# A minibinder at the helical surface of a DUF2383 domain

The target is a DUF2383 domain-containing protein from Sphingobacteriaceae.

Target sequence: METSYQENYKKQLQRLESAVVKSQKKYIKASEQIESEEFRNLFHKYSDQRTTIINELNEAIRHLGGVSENRTEPEPGIHTSPGTKADIKKDQTVLETLRGSEQETLDVYDEVLQGSILEDFNLKTLLMSHRLTINEAYTDLDKRYFDLFKLSQPY

Starting binder sequence: MRRLASRALIRFIRRKAKEYGIPSKTTRPFLYRAERADGGDDDSAYRIFEDFLRRVARRRRRR

Backbone model:
Amino acid sequence: METSYQENYKKQLQRLESAVVKSQKKYIKASEQIESEEFRNLFHKYSDQRTTIINELNEAIRHLGGVSENRTEPEPGIHTSPGTKADIKKDQTVLETLRGSEQETLDVYDEVLQGSILEDFNLKTLLMSHRLTINEAYTDLDKRYFDLFKLSQPY
Amino acid sequence: MRRLASRALIRFIRRKAKEYGIPSKTTRPFLYRAERADGGDDDSAYRIFEDFLRRVARRRRRR
């Protein structure tokens, strides 16, 4: 209860929550910038997955006697009109940005999972379950970026 | 904390099974392991299911 390991666990979970909140917001922003309806729907799906992960991180923090420091503001998003035609180069840039963001989030998870939290099997399982979801999105974005790159080649 | 961890892993397994069209009889052993996630071991439920998904993905690329 008043132990340094519980404070360390809460600090690490809050660090993860921050990273996932940033990822969620980037998916929302990307969905407003992307012209492809398929990618827009995909980014909404991935944003929803991040919301679920955030809620679970909040629950874990509460189990350790803490409170979440990340609050979602109900701000209406930036409203962007669809473009007049698809821009493969713009969509590639959005995908690359999201891929990089997911890699950063994975790096935070890996760093936390290498630390003392590894000794709590329940926390390890929770965080690995999150990592599976995030890595799935990273792999999918990487494939979709490569697919767009092939279309832009003179081959 | 145990129930939270089990719920998170079960949700992932069910979502992927639905996405890949994996029959419930094939999914059931993974769900059973996920319900026991508090056991802690070297071959945890998340690793076993991840390995299974990799094999499914390889088969879908082969025609």

All structures and outcomes here are computed predictions, and none has been tested by experiment.

## The first helix and the surface near target E136

The first variant is A5I+E19Q. Binder A5 rests against target N122, T125 and L126, while binder E19 lies near the like charge of target E136. The pair is predicted to improve binding and becomes the incumbent. In a shifted pose, I5 contacts target N122 and L126, Q19 only grazes target E136, and binder Y46 reaches target F121 and K124. Added hydrophobic bulk and relief of charge repulsion are both plausible causes.

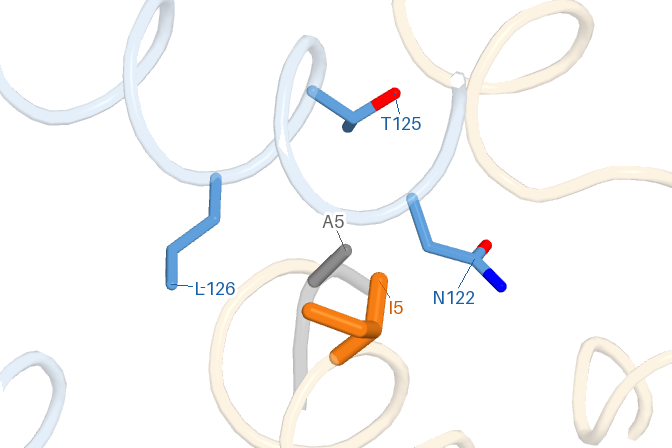
A5I beside target N122, T125 and L126, with the old side chain gray, the new one orange and target residues blue. In every panel, a dashed line is a polar contact in that particular model; a bond that most other predictions lack is treated as absent in the text.

In F12Y+Q19N, the edits replace binder F12, which lies against target S129 and L132, and Q19, with its faint contact to target E136. The variant is far inferior by the score. The model cannot place it with confidence, so there are no new contacts to read. A hydroxyl may be unwelcome beside the target leucine, but the shorter amide could also contribute.

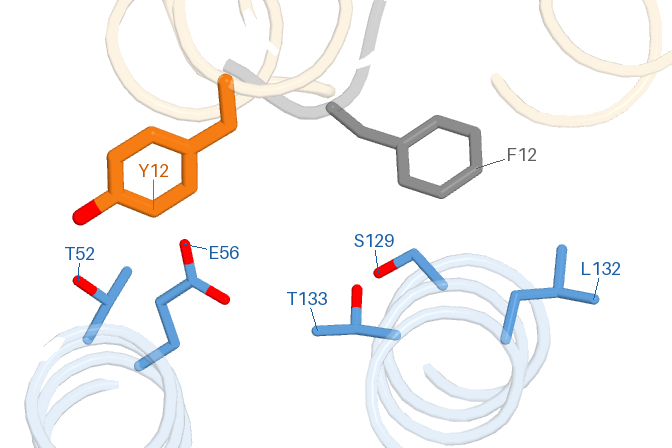
F12Y laid onto the incumbent's pose, near target S129, L132 and T133.

R15A+R55A removes two arginines. Binder R15 hydrogen-bonds to target T133 and forms a salt bridge with target E136; binder R55 has no stable partner on the target. The edits are predicted to be helpful, and both are kept. Neither alanine holds a contact, but binder Y20 now hydrogen-bonds to target E136 and binder Y46 meets target T125. The salt bridge is evidently dispensable here, perhaps because an exposed ion pair gains little over solvation by water.

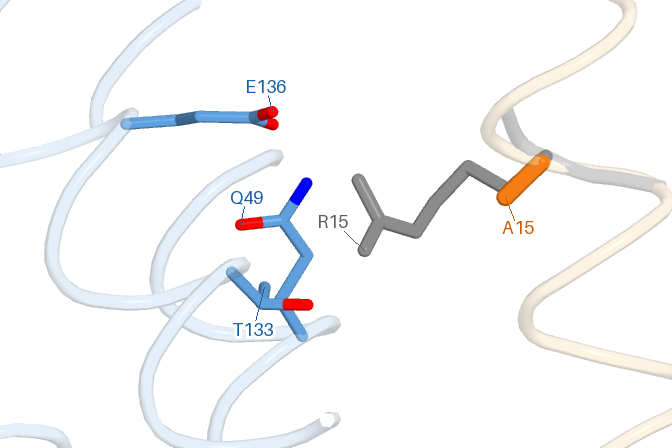
R15A with target Q49, T133 and E136.

## Contacts on the first and third helices

Y20F+Y46R alters two binder tyrosines. Y20 supplies the hydrogen bond to target E136, while Y46 hydrogen-bonds to target K124 and lies against K124, T125 and M128. This combination is predicted to impair binding severely, and it yields no reliable pose. Losing a hydroxyl at one site and an aromatic ring at the other could each be costly.

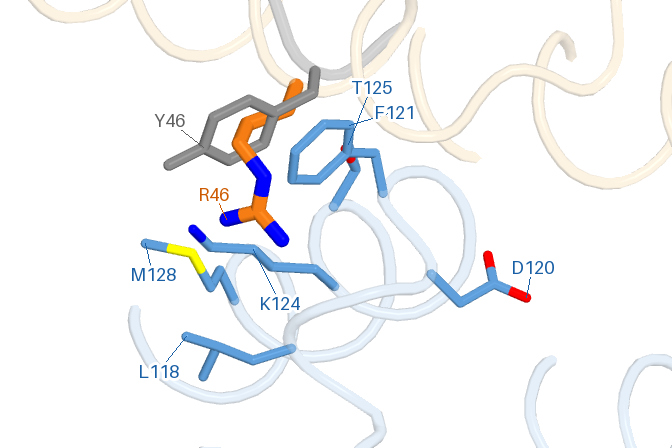
Y46R laid onto the incumbent's pose, near target F121, K124, T125 and M128.

Next comes A15L+K18R+D38E, at three binder positions without a persistent target contact. Superior by the score, this variant becomes the incumbent. L15 brushes target Q49 and T133, R18 and E38 remain unengaged, and binder Q19 loses a hydrogen bond to target E136. Leucine may cover a little more of the interface edge, though the contacts hardly explain the gain.

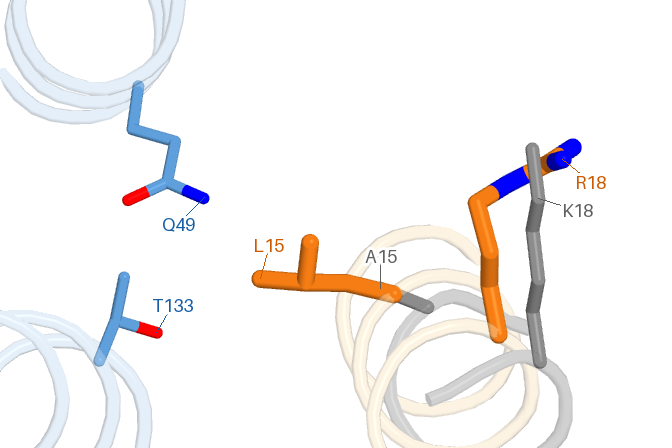
A15L and K18R, with target Q49 and T133.

M1L+L4Y changes the binder's N-terminus, where M1 nestles against target A60, H63 and L123, and L4 against target E56, E59 and A60. The pair is predicted to be very harmful. L1 merely skims target N122, while Y4 contacts target E59, A60 and H63, leaving E56. Branched leucine may lack methionine's reach, or the tyrosine ring may intrude on the space that M1 occupied.

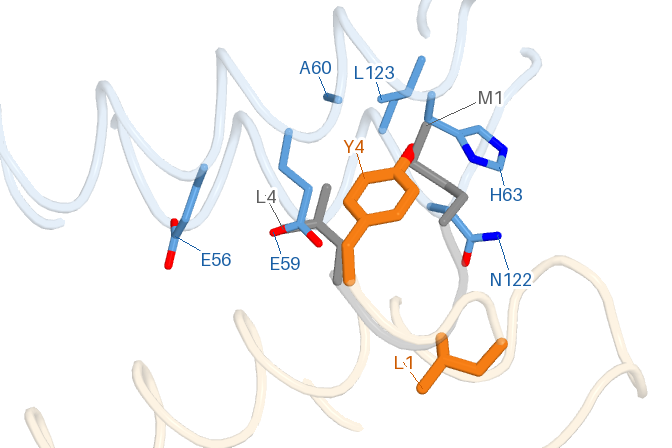
L4Y and M1L among target E56, E59, A60, H63, N122 and L123.

I48V trims a residue in the binder's third helix that makes no lasting contact with the target. The edit is predicted to improve binding and is carried forward. V48 also stays off the interface, yet binder M1 gains target L64 and binder I5 gains target T125, while binder D42 loses a hydrogen bond to target N122. The effect is probably indirect, through a small adjustment in how the binder's helices fit together.

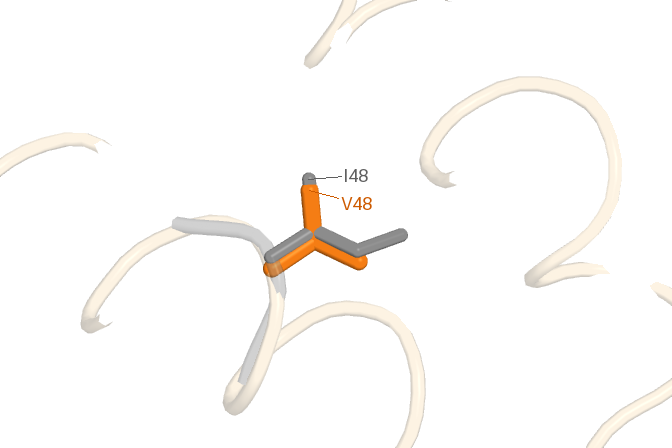
I48V, with no target residue close enough to be drawn.

## The aromatic contacts with target residues 121 to 132

F12L+R58E exchanges the binder ring that meets target S129 and L132, and reverses the charge of binder R58, which has no regular target partner. By the score, the variant is far inferior. L12 keeps both contacts and adds target M128, and E58 remains free. However, the pose moves, and binder M1 loses target A60, L64 and L123. The smaller side chain may seat the helix differently, though the charge reversal cannot be excluded.

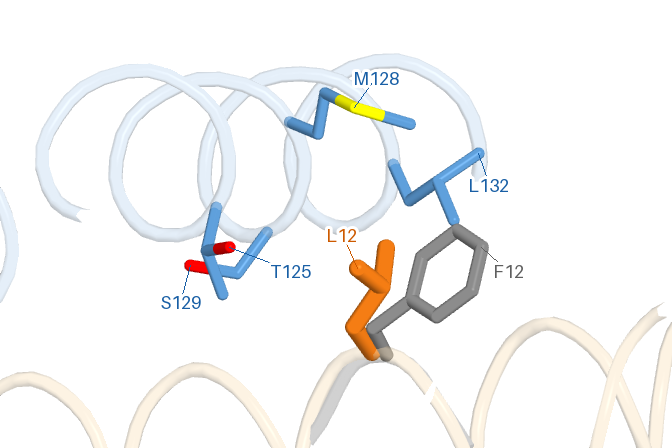
F12L with the old binder laid onto the new pose, beside target T125, M128, S129 and L132.

In R2A+A45H+Y46R, binder R2 starts out grazing target N122, and binder A45 grazing target N122 and T125. Binder Y46 lies against target F121 and K124, hydrogen-bonds to K124 and has a backbone hydrogen bond with target T125. The set is predicted to be harmful. A2 has no stable contact, H45 just reaches target F121, and R46 retains only F121. The binder shifts, again taking M1 off target A60, L64 and L123. The lost tyrosine interactions are the likeliest cause.

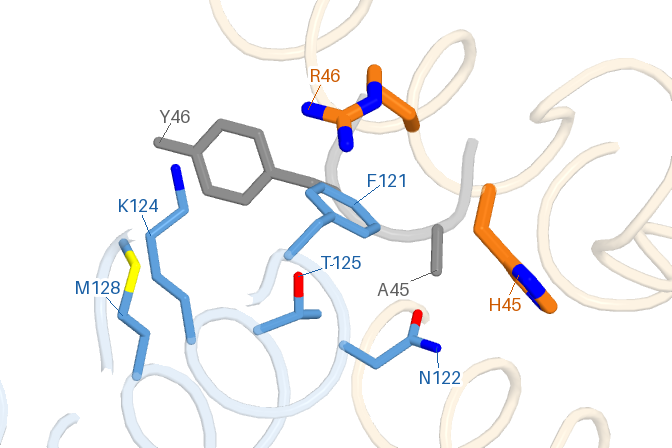
Y46R and A45H near target F121, N122, K124, T125 and M128.

Y46R alone replaces the same tyrosine, with its links to target F121, K124 and T125. It is predicted to impair binding greatly. R46 touches only target F121, and in the altered pose binder L4 and A8 meet target L126 while M1 loses the same partners. This edit is thus sufficient for the damage. Arginine probably cannot match the ring's packing, and its charge is a poor fit beside target K124. The milder loss in the preceding variant suggests some compensation by R2A or A45H.

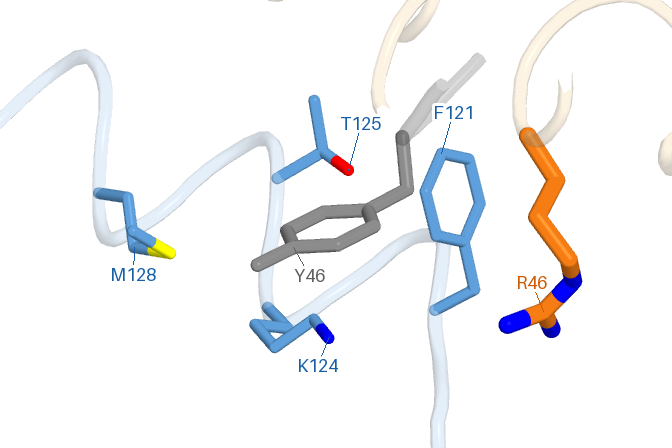
Y46R beside target F121, K124, T125 and M128.

F12L+F52L replaces two binder phenylalanines: F12, against target S129 and L132, and F52, which has no sustained target contact. The result is far inferior by the score. L12 spreads across target T125, M128, S129 and L132, and L52 stays unengaged, but the pose shifts and binder M1 is dislodged as before. This recurrence with a different companion edit casts suspicion on F12L, although F52 might support the binder's own fold.

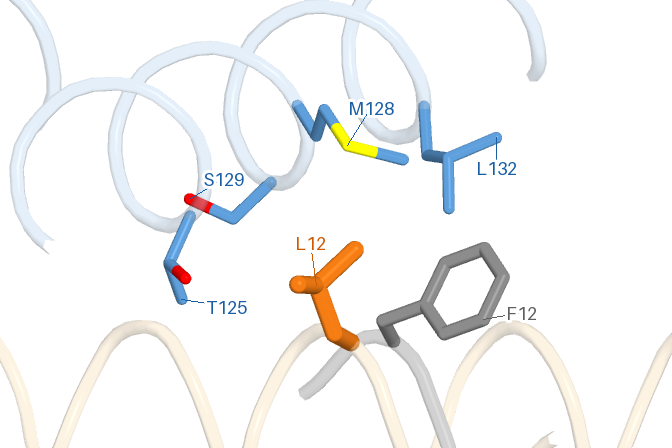
F12L with the old binder laid onto the new pose, near target T125, M128, S129 and L132.

With Y46R+F52L, the binder gives up the tyrosine that engages target F121, K124 and T125, along with the noncontacting F52. A large impairment of binding is predicted. R46 keeps only target F121, and L52 finds no partner. Binder R11 gains a hydrogen bond to target S129 in the shifted pose, but M1 loses its packing on target A60, L64 and L123. Y46R could account for all this, so little is learned about F52L.

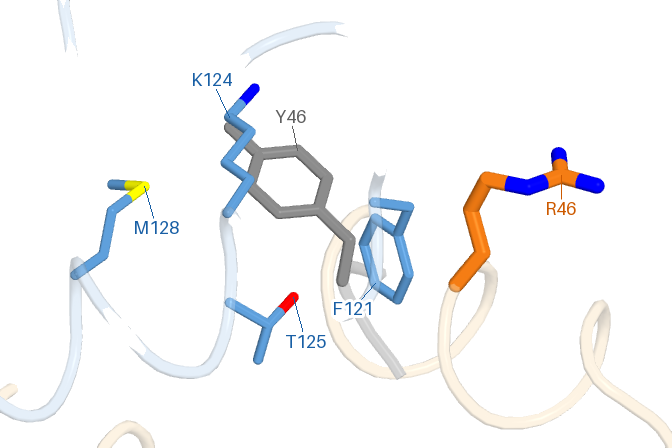
Y46R with target F121, K124, T125 and M128.

## The loop near target F121 and its neighboring helices

F12L+D42E+Y46R combines both aromatic replacements with an edit to binder D42, a loop residue lightly touching target F121 and N122. The rings being replaced contact target S129 and L132 (F12) and target F121, K124 and T125 (Y46). The combination is predicted to be highly harmful. E42 and R46 both meet target F121, and L12 spans target T125, M128, S129 and L132. The pose shifts, and binder M1 loses target A60, L64 and its backbone hydrogen bond with target H63. Broader contact at position 12 apparently cannot offset the disruption.

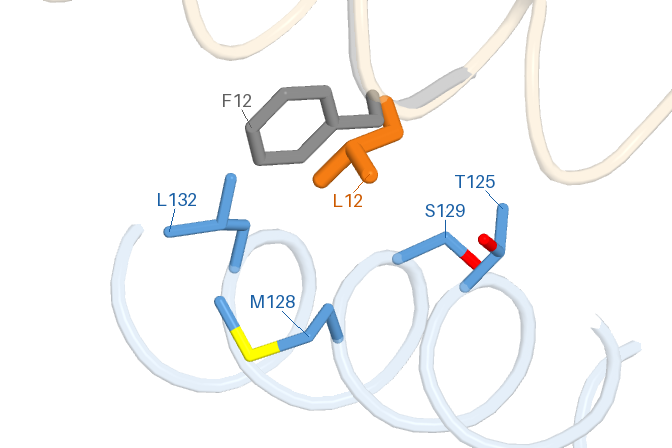
F12L with the old binder laid onto the new pose, alongside target T125, M128, S129 and L132.

I5V+D42N shortens binder I5, which sits against target N122, T125 and L126, and neutralizes binder D42 at the fringe of target F121 and N122. This variant ranks as far inferior by the score. N42 gains a hydrogen bond to target N122, but V5 no longer reaches target L126. Binder M1 also loses target L64, and Y46 its backbone hydrogen bond with target T125. Either reduced hydrophobic packing or the missing charge may outweigh the new bond.

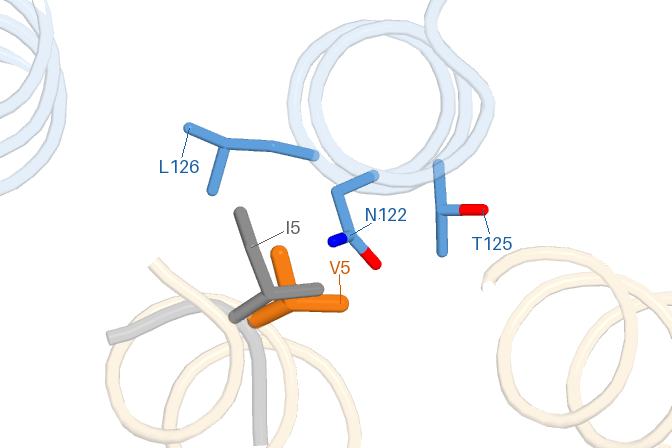
I5V against target N122, T125 and L126.

L4H+A8R+D43W edits three contacting binder residues: L4 against target E56, E59 and A60, A8 against target E56, and D43 against target F121. Together they are predicted to impair binding sharply, and no dependable pose emerges. Arginine beside glutamate and tryptophan beside phenylalanine look complementary, but these larger side chains may not fit, and histidine is more polar than the leucine it replaces. No single edit can be blamed.

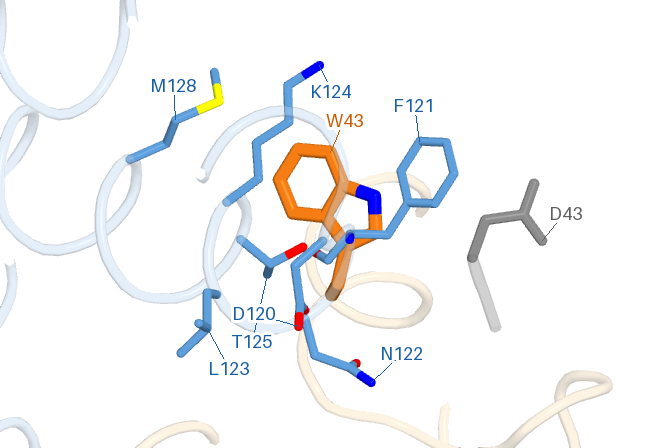
D43W laid onto the incumbent's pose, near target D120, F121, N122 and K124.

D42E by itself lengthens the binder aspartate that skirts target F121 and N122, preserving its charge. It is predicted to be very harmful. E42 holds no steady contact, and neighboring binder D43 loses target F121, although binder Q19 regains a hydrogen bond to target E136. These modest changes do not fully explain so large a loss; aspartate may help set the loop's shape just before the third helix.

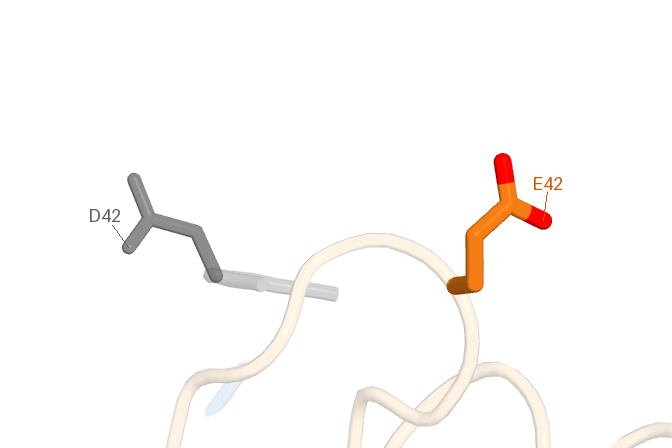
D42E with the old binder laid onto the new pose and no target residue close enough to be drawn.

## What the target surface favors

The best design is the incumbent established by I48V. Relative to the start it carries A5I, R15L, K18R, E19Q, D38E, I48V and R55A. It is far superior by the score, and its interface is predicted with confidence.

Final binder sequence: MRRLISRALIRFIRLKARQYGIPSKTTRPFLYRAERAEGGDDDSAYRVFEDFLRAVARRRRRR

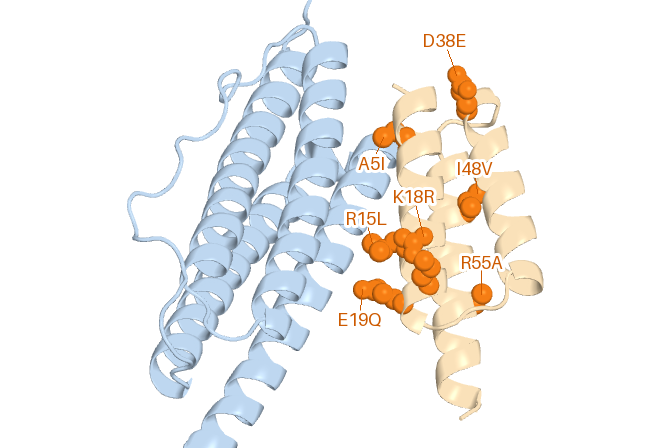
The final complex, with the target pale blue, the binder pale orange and side chains that differ from the start shown as orange spheres.

The predictions favor hydrophobic packing along the binder's first helix: flexible M1 against target A60, H63, L64 and L123, aliphatic L4 beside target A60, and I5 reaching target L126. Small A8 sits by target E56, while binder R7 and R11 form salt bridges with target E59 and E56, respectively. Near target E136, neutral Q19 and a hydrogen bond from binder Y20 appear suitable, and arginine at position 15 is unnecessary.

Aromatic side chains carry much of the remaining interface. Tyrosine at binder position 46, against target F121 and K124, has direct support from a single edit. Phenylalanine at position 12, against target S129 and L132, is favored on the evidence of combined edits only. Binder F49 and L53 also cover target L132, though neither is varied. The loop favors aspartate at position 42, and the third helix valine over isoleucine at position 48.

The predictions argue most clearly against Y46R and D42E, and more tentatively against replacing F12, shortening I5 or adding bulk at positions 4, 8 and 43. They also warn against new local contacts that come at the cost of shifting binder M1 off its patch on the target.